# Side-chain substitutions in a minibinder against a DUF433 domain-containing protein

## The starting design

The starting design is a 79-residue minibinder whose two helices, joined by a loop, lie against a mostly helical surface of its target, a DUF433 domain-containing protein. All structures and outcomes here are computed rather than measured, so real binding may differ.

Target sequence: MKAEKLLERITLNPNVMTGKPVIKGTRLTVQFILGLLAHGASVEEILAEYKGLTREDIQACLLFATESLENHNITASLKFLK

Starting binder sequence: SRRELLKALLRELQRKSIIIEAVLRGIRESREMVKADGEIDEEEFEELDELFDDMTRRFKRIRKKYSAMMKEIREMLAQ

Computed backbone of the complex, before any changes:
């Protein structure tokens, strides 16, 4: 229930950022948000910098990333190289 | 070459591991912000807390898998 509501905040529109997942109503990709976190930005700093974003938008990016990484085929690549 | 493909895979796992740590930290920080919010009711907090726990468990499983894969690749490259 809660997860389904959060994921509605992420859109996949081929006319926006070449179909990359973005926060609805923005051109900010999930990848961009995760990149900010990876470079050391806190959630609080991100929300302060991008005033139109909410903590729920960040939660949506994190949930989307969780589901995306679980479906990655990197294990198959390693099995092939053995 | 097989050796070069193994090196490329190792680099990809290393990059993904950085993202995993960032996501785990982001989940922790998001939980703390929800805890500090005086406007959120107990039922709503409980639902979000369960979601944060689920995401944390899933990412920790992915982290463990990637760590094992990187160890295996490093051993293969050392031969």

Binder helix 1 begins beside target Leu81 and Ile74, then runs past target Leu37 and Val43. In the loop, binder Asp37 meets target Arg55. Helix 2 returns along the target helix bearing Leu62, Thr66 and Leu69 and ends near target Lys82.

Each trial makes a substitution in the parent, meaning the best design so far.

## Trial 1: Met55Phe

The Met55Phe variant is likely to bind far less avidly than the parent. Binder Met55, in helix 2, rests against target Leu62 and Leu63, whereas the variant cannot be placed confidently on the target. A flexible methionine may fit between these leucines in a way that a rigid ring cannot. Met55 stays.

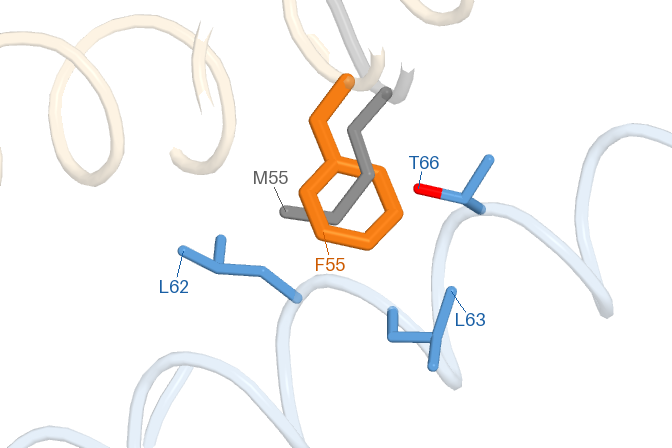
Met55Phe, with the old side chain in gray, the new one in orange, and target Leu62, Leu63 and Thr66 in blue. Each close-up shows one of several predicted models, with close polar atoms joined by dashes; the text counts only contacts that most of the models share.

## Trial 2: Asp37Gln

Asp37Gln versus the parent: the variant is predicted to bind more weakly. Asp37, in the binder's loop, forms a salt bridge with target Arg55, and with glutamine the binding arrangement becomes uncertain. Glutamine can make hydrogen bonds but is longer and neutral, so the lost charge pairing is a plausible cause. Asp37 is kept.

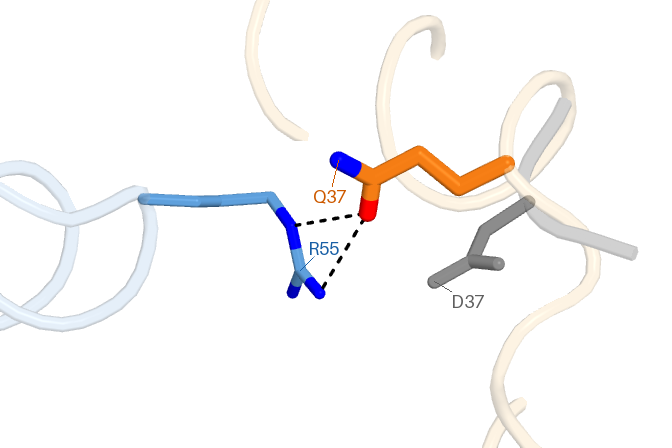
Asp37Gln beside target Arg55.

## Trial 3: Ser67Glu

Next to the parent, Ser67Glu is expected to bind about equally well. Neither side chain makes steady contact with the target from this helix 2 position, which probably explains why the added length and charge matter little. The parent is unchanged.

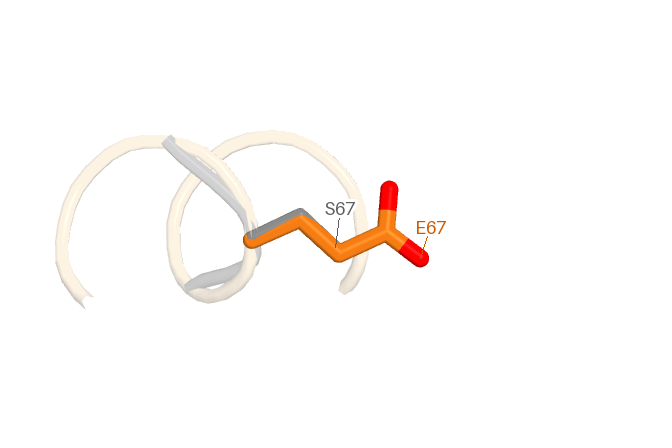
Ser67Glu, with no target residue near enough to be drawn.

## Trial 4: Leu9Ile

As modelled, Leu9Ile engages the target about as strongly as the parent does. Binder Leu9, in helix 1, touches target Ile74, Ser77 and Leu78. Isoleucine loses the Leu78 contact but keeps the others, and its matching size and hydrophobicity seem sufficient. Leu9 remains.

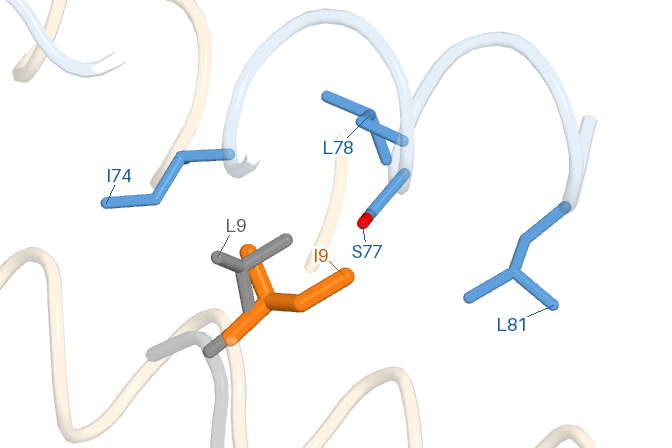
Leu9Ile among target Ile74, Ser77, Leu78 and Leu81.

## Trial 5: Ile62Thr

The Ile62Thr variant is likely to bind far more avidly than the parent. Binder Ile62, in helix 2, lies against target Leu69 and Glu70, while threonine touches only Leu69. Elsewhere, binder Leu51 gains contact with target Ala3, binder Arg58 loses its packing and salt bridge with target Glu70, and binder Tyr66 leaves target Ile74.

A smaller, more polar side chain may let the helix settle differently beside the charged Glu70, though the contacts alone do not explain so large a gain. This variant becomes the parent.

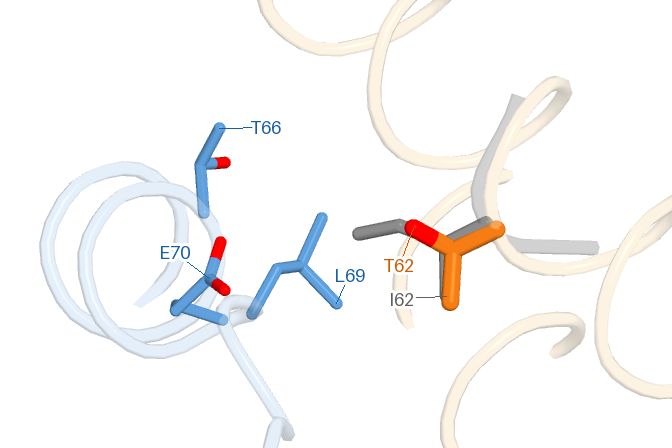
Ile62Thr with target Thr66, Leu69 and Glu70.

## Trial 6: Leu5Ala

Set Leu5Ala against the parent, and the variant is predicted to bind more tightly. Near the start of binder helix 1, leucine and alanine both touch target Leu81. A methyl group apparently suffices here, and alanine suits a helix, but the unchanged contact leaves the improvement unexplained. Ala5 is carried forward with Thr62.

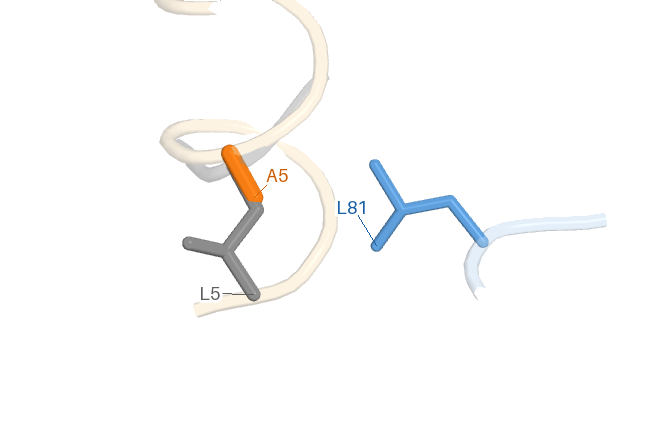
Leu5Ala next to target Leu81.

## Trial 7: Asp37Trp

Compared with the parent, Asp37Trp is expected to bind far worse. Tryptophan cannot reproduce the binder loop's salt bridge to target Arg55, and no reliable complex emerges. Like glutamine, it removes the negative charge, and its bulk may add a further penalty. Asp37 stays.

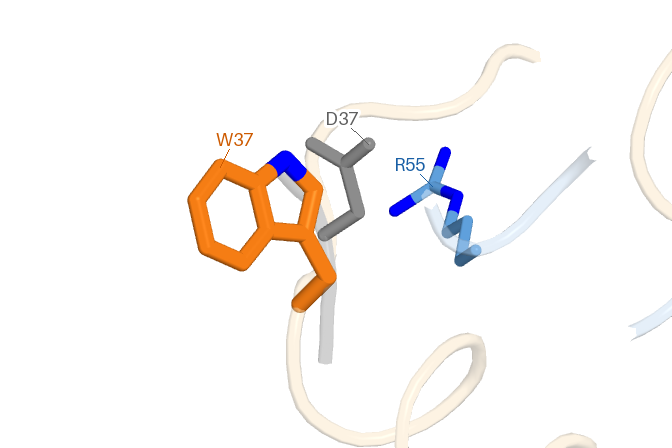
Asp37Trp near target Arg55, with the variant laid onto the earlier design's pose.

## Trial 8: Arg2Tyr

In the prediction, Arg2Tyr engages the target less strongly than the parent does. Binder Arg2, at the tip of helix 1, hydrogen-bonds to the backbone of target Leu81. Tyrosine also makes such a bond and adds packing against Leu81, so the contacts do not account for the decline. Arginine's charge or flexibility may matter, and it is retained.

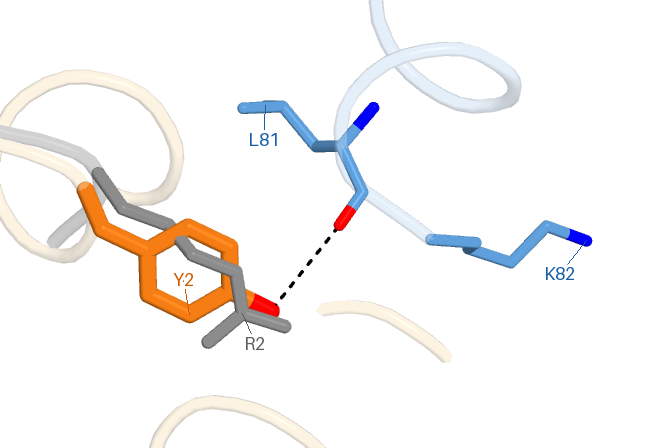
Arg2Tyr beside target Leu81 and Lys82.

## Trial 9: Arg25Ile

The Arg25Ile variant is likely to bind much less avidly than the parent. From helix 1, binder Arg25 hydrogen-bonds to the backbone of target Leu37 and Ala41, where a helix gives way to a loop. Isoleucine makes no lasting contact, and binder Met33 also loses touch with target Leu47. Helix ends expose carbonyl oxygens, which probably suit arginine's long reach and hydrogen-bond donors. The parent stands.

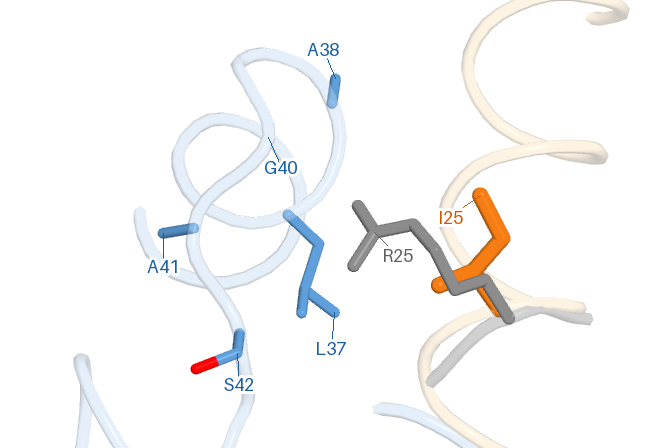
Arg25Ile with target Leu37, Ala38, Gly40, Ala41 and Ser42.

## Trial 10: Ala22Met

Ala22Met versus the parent: predicted binding is far weaker. Binder Ala22, in helix 1, sits against target Leu37 and Ala38, and with methionine the binder finds no convincing placement. Alanine lets helices approach closely, so a longer side chain may hold them apart. Ala22 is kept.

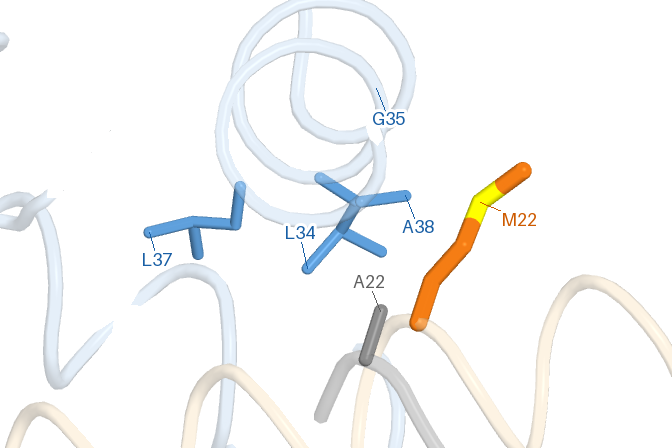
Ala22Met facing target Leu34, Gly35, Leu37 and Ala38.

## Trial 11: Arg25Leu

Next to the parent, Arg25Leu is expected to bind much worse. Leucine's side chain cannot replace binder Arg25's hydrogen bonds to target Leu37 and Ala41, and the complex becomes uncertain. Since isoleucine also fares badly, the likely problem is the loss of arginine's polar reach, whatever the branching of its replacement. Arg25 remains.

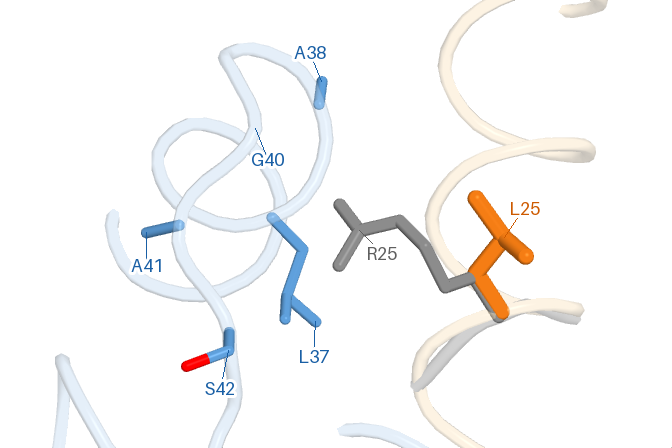
Arg25Leu near target Leu37, Ala38, Gly40, Ala41 and Ser42.

## Trial 12: Leu51Phe

As computed, Leu51Phe engages the target far less strongly than the parent does. Binder Leu51, in helix 2, contacts target Ala3 and Leu63, while the variant has no dependable bound position. Both side chains are hydrophobic, which points to the ring's size or shape as the difficulty. The substitution is dropped.

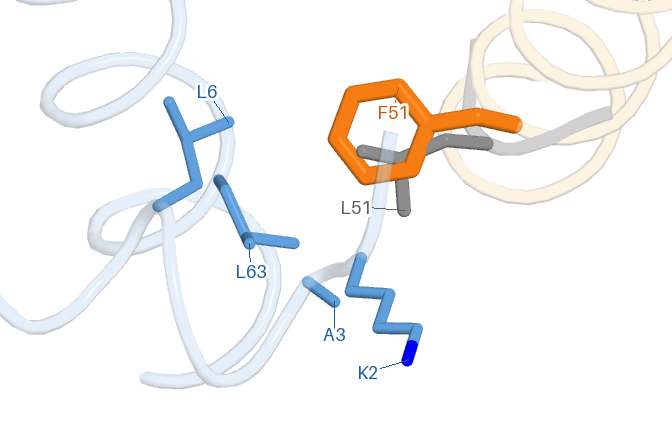
Leu51Phe among target Lys2, Ala3, Leu6 and Leu63.

## Trial 13: Glu29Trp

The Glu29Trp variant is likely to bind far less avidly than the parent. Binder Glu29, in helix 1, lies against target Ser42 and Val43 and hydrogen-bonds to the Val43 backbone. With tryptophan, no trustworthy arrangement appears. A carboxylate suits the exposed backbone NH groups at the start of a helix, a role that a bulky indole probably cannot fill. Glu29 stays.

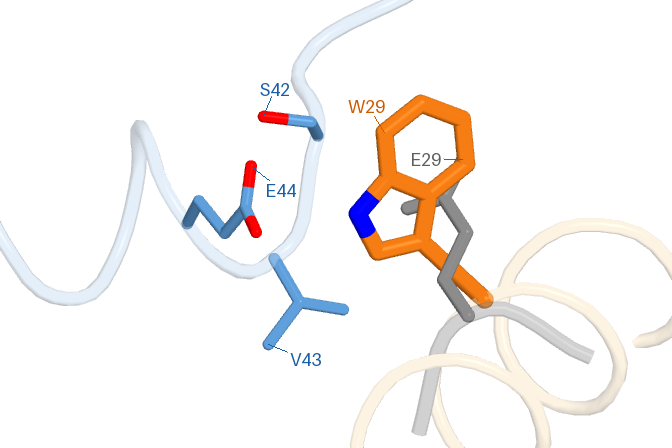
Glu29Trp beside target Ser42, Val43 and Glu44.

## Trial 14: Glu47Trp

Weighed against the parent, Glu47Trp is predicted to bind more weakly. Binder Glu47, in helix 2, only grazes target Lys2. Tryptophan presses against target Lys2 and Ala3, but binder Leu48 and Leu51 lose their respective contacts with those residues. The ring seems to gain its packing at its neighbours' expense, and it also removes a negative charge near the lysine. Glu47 is retained.

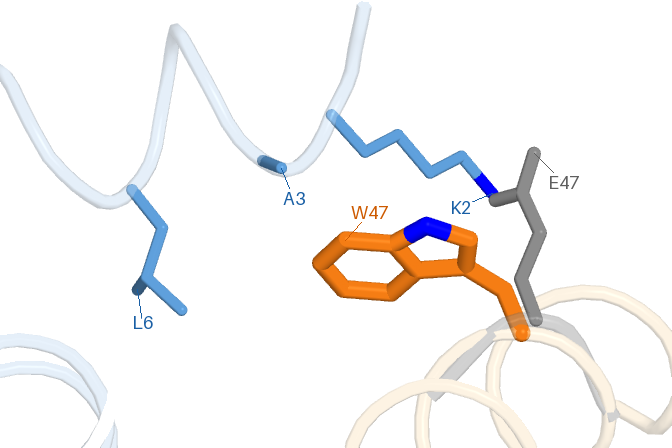
Glu47Trp with target Lys2, Ala3 and Leu6.

## Trial 15: Phe59Leu

Compared with the parent, Phe59Leu is expected to bind far better. Binder Phe59, in helix 2, touches target Ala65, Thr66 and Leu69, while leucine keeps only Thr66. Binder Lys16 and Ile20 now reach target Leu69, binder Arg58 shifts its packing from target Thr66 to Glu70, and binder Leu51 leaves target Ala3.

Removing the ring may give helix 1 room to close on Leu69, so a residue that touches less can still benefit the whole interface. Leu59 joins Ala5 and Thr62 in the parent.

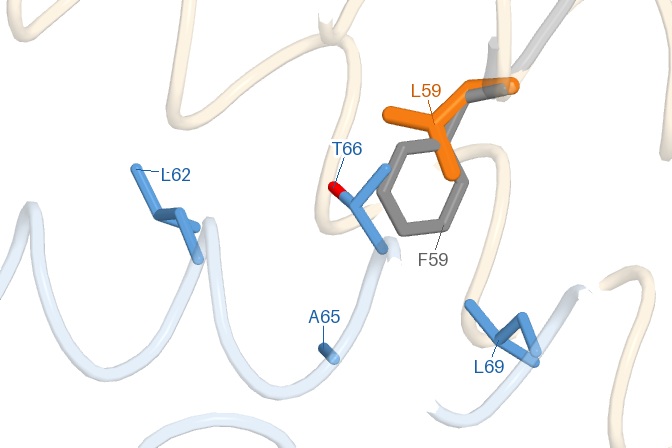
Phe59Leu facing target Leu62, Ala65, Thr66 and Leu69.

## Trial 16: Glu12Lys

As modelled, Glu12Lys engages the target about as strongly as the parent does. Either side chain at this helix 1 position touches target Ile74. Binder Tyr66 gains packing against target Leu69, while binder Leu9 loses its contact with target Ile74. Tolerance of the charge reversal suggests that position 12 interacts mainly through its carbon chain. Glu12 stays.

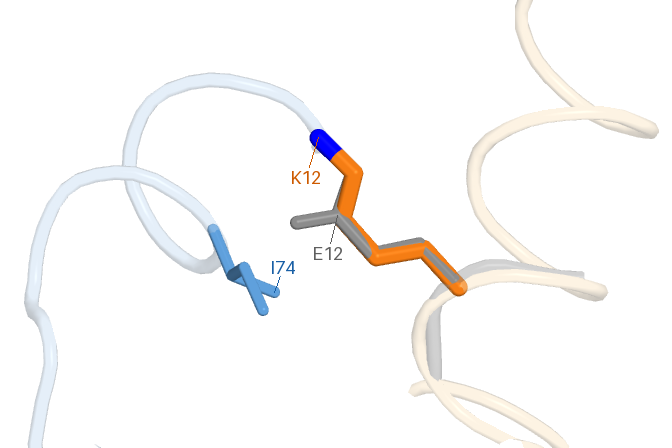
Glu12Lys next to target Ile74.

## The final design

The best design of the series carries Leu5Ala, Phe59Leu and Ile62Thr, and is predicted to bind far better than the start.

Final binder sequence: SRREALKALLRELQRKSIIIEAVLRGIRESREMVKADGEIDEEEFEELDELFDDMTRRLKRTRKKYSAMMKEIREMLAQ

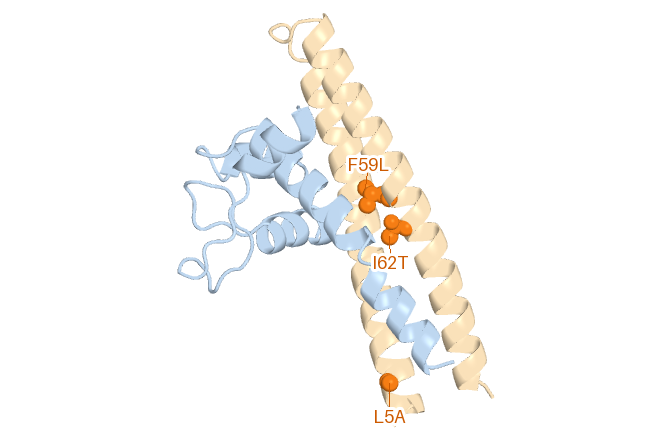
The final complex, with the target in pale blue, the binder in pale orange and the side chains that differ from the start as orange spheres.

## What this target wants from a binder

The predictions favor specific polar partners along helix 1 and the loop: binder Arg25 for the backbone of target Leu37 and Ala41, binder Glu29 for the backbone of target Val43, and binder Asp37 for target Arg55. They also prefer arginine to tyrosine at binder position 2.

Where the helices pack together, they favor compact or flexible side chains. These are binder Ala22 against target Leu37 and Ala38, binder Met55 against target Leu62 and Leu63, binder Leu59 and Thr62 against target Thr66 and Leu69, and binder Ala5 against target Leu81. Binder positions 9, 12 and 67 tolerate the substitutions tried.

The predictions argue against removing the polar anchors, lengthening binder Ala22 to methionine, or placing the tested aromatic rings at binder positions 47, 51, 55 and 59. On this surface, they tend to favor a close fit and matched polar groups over added bulk.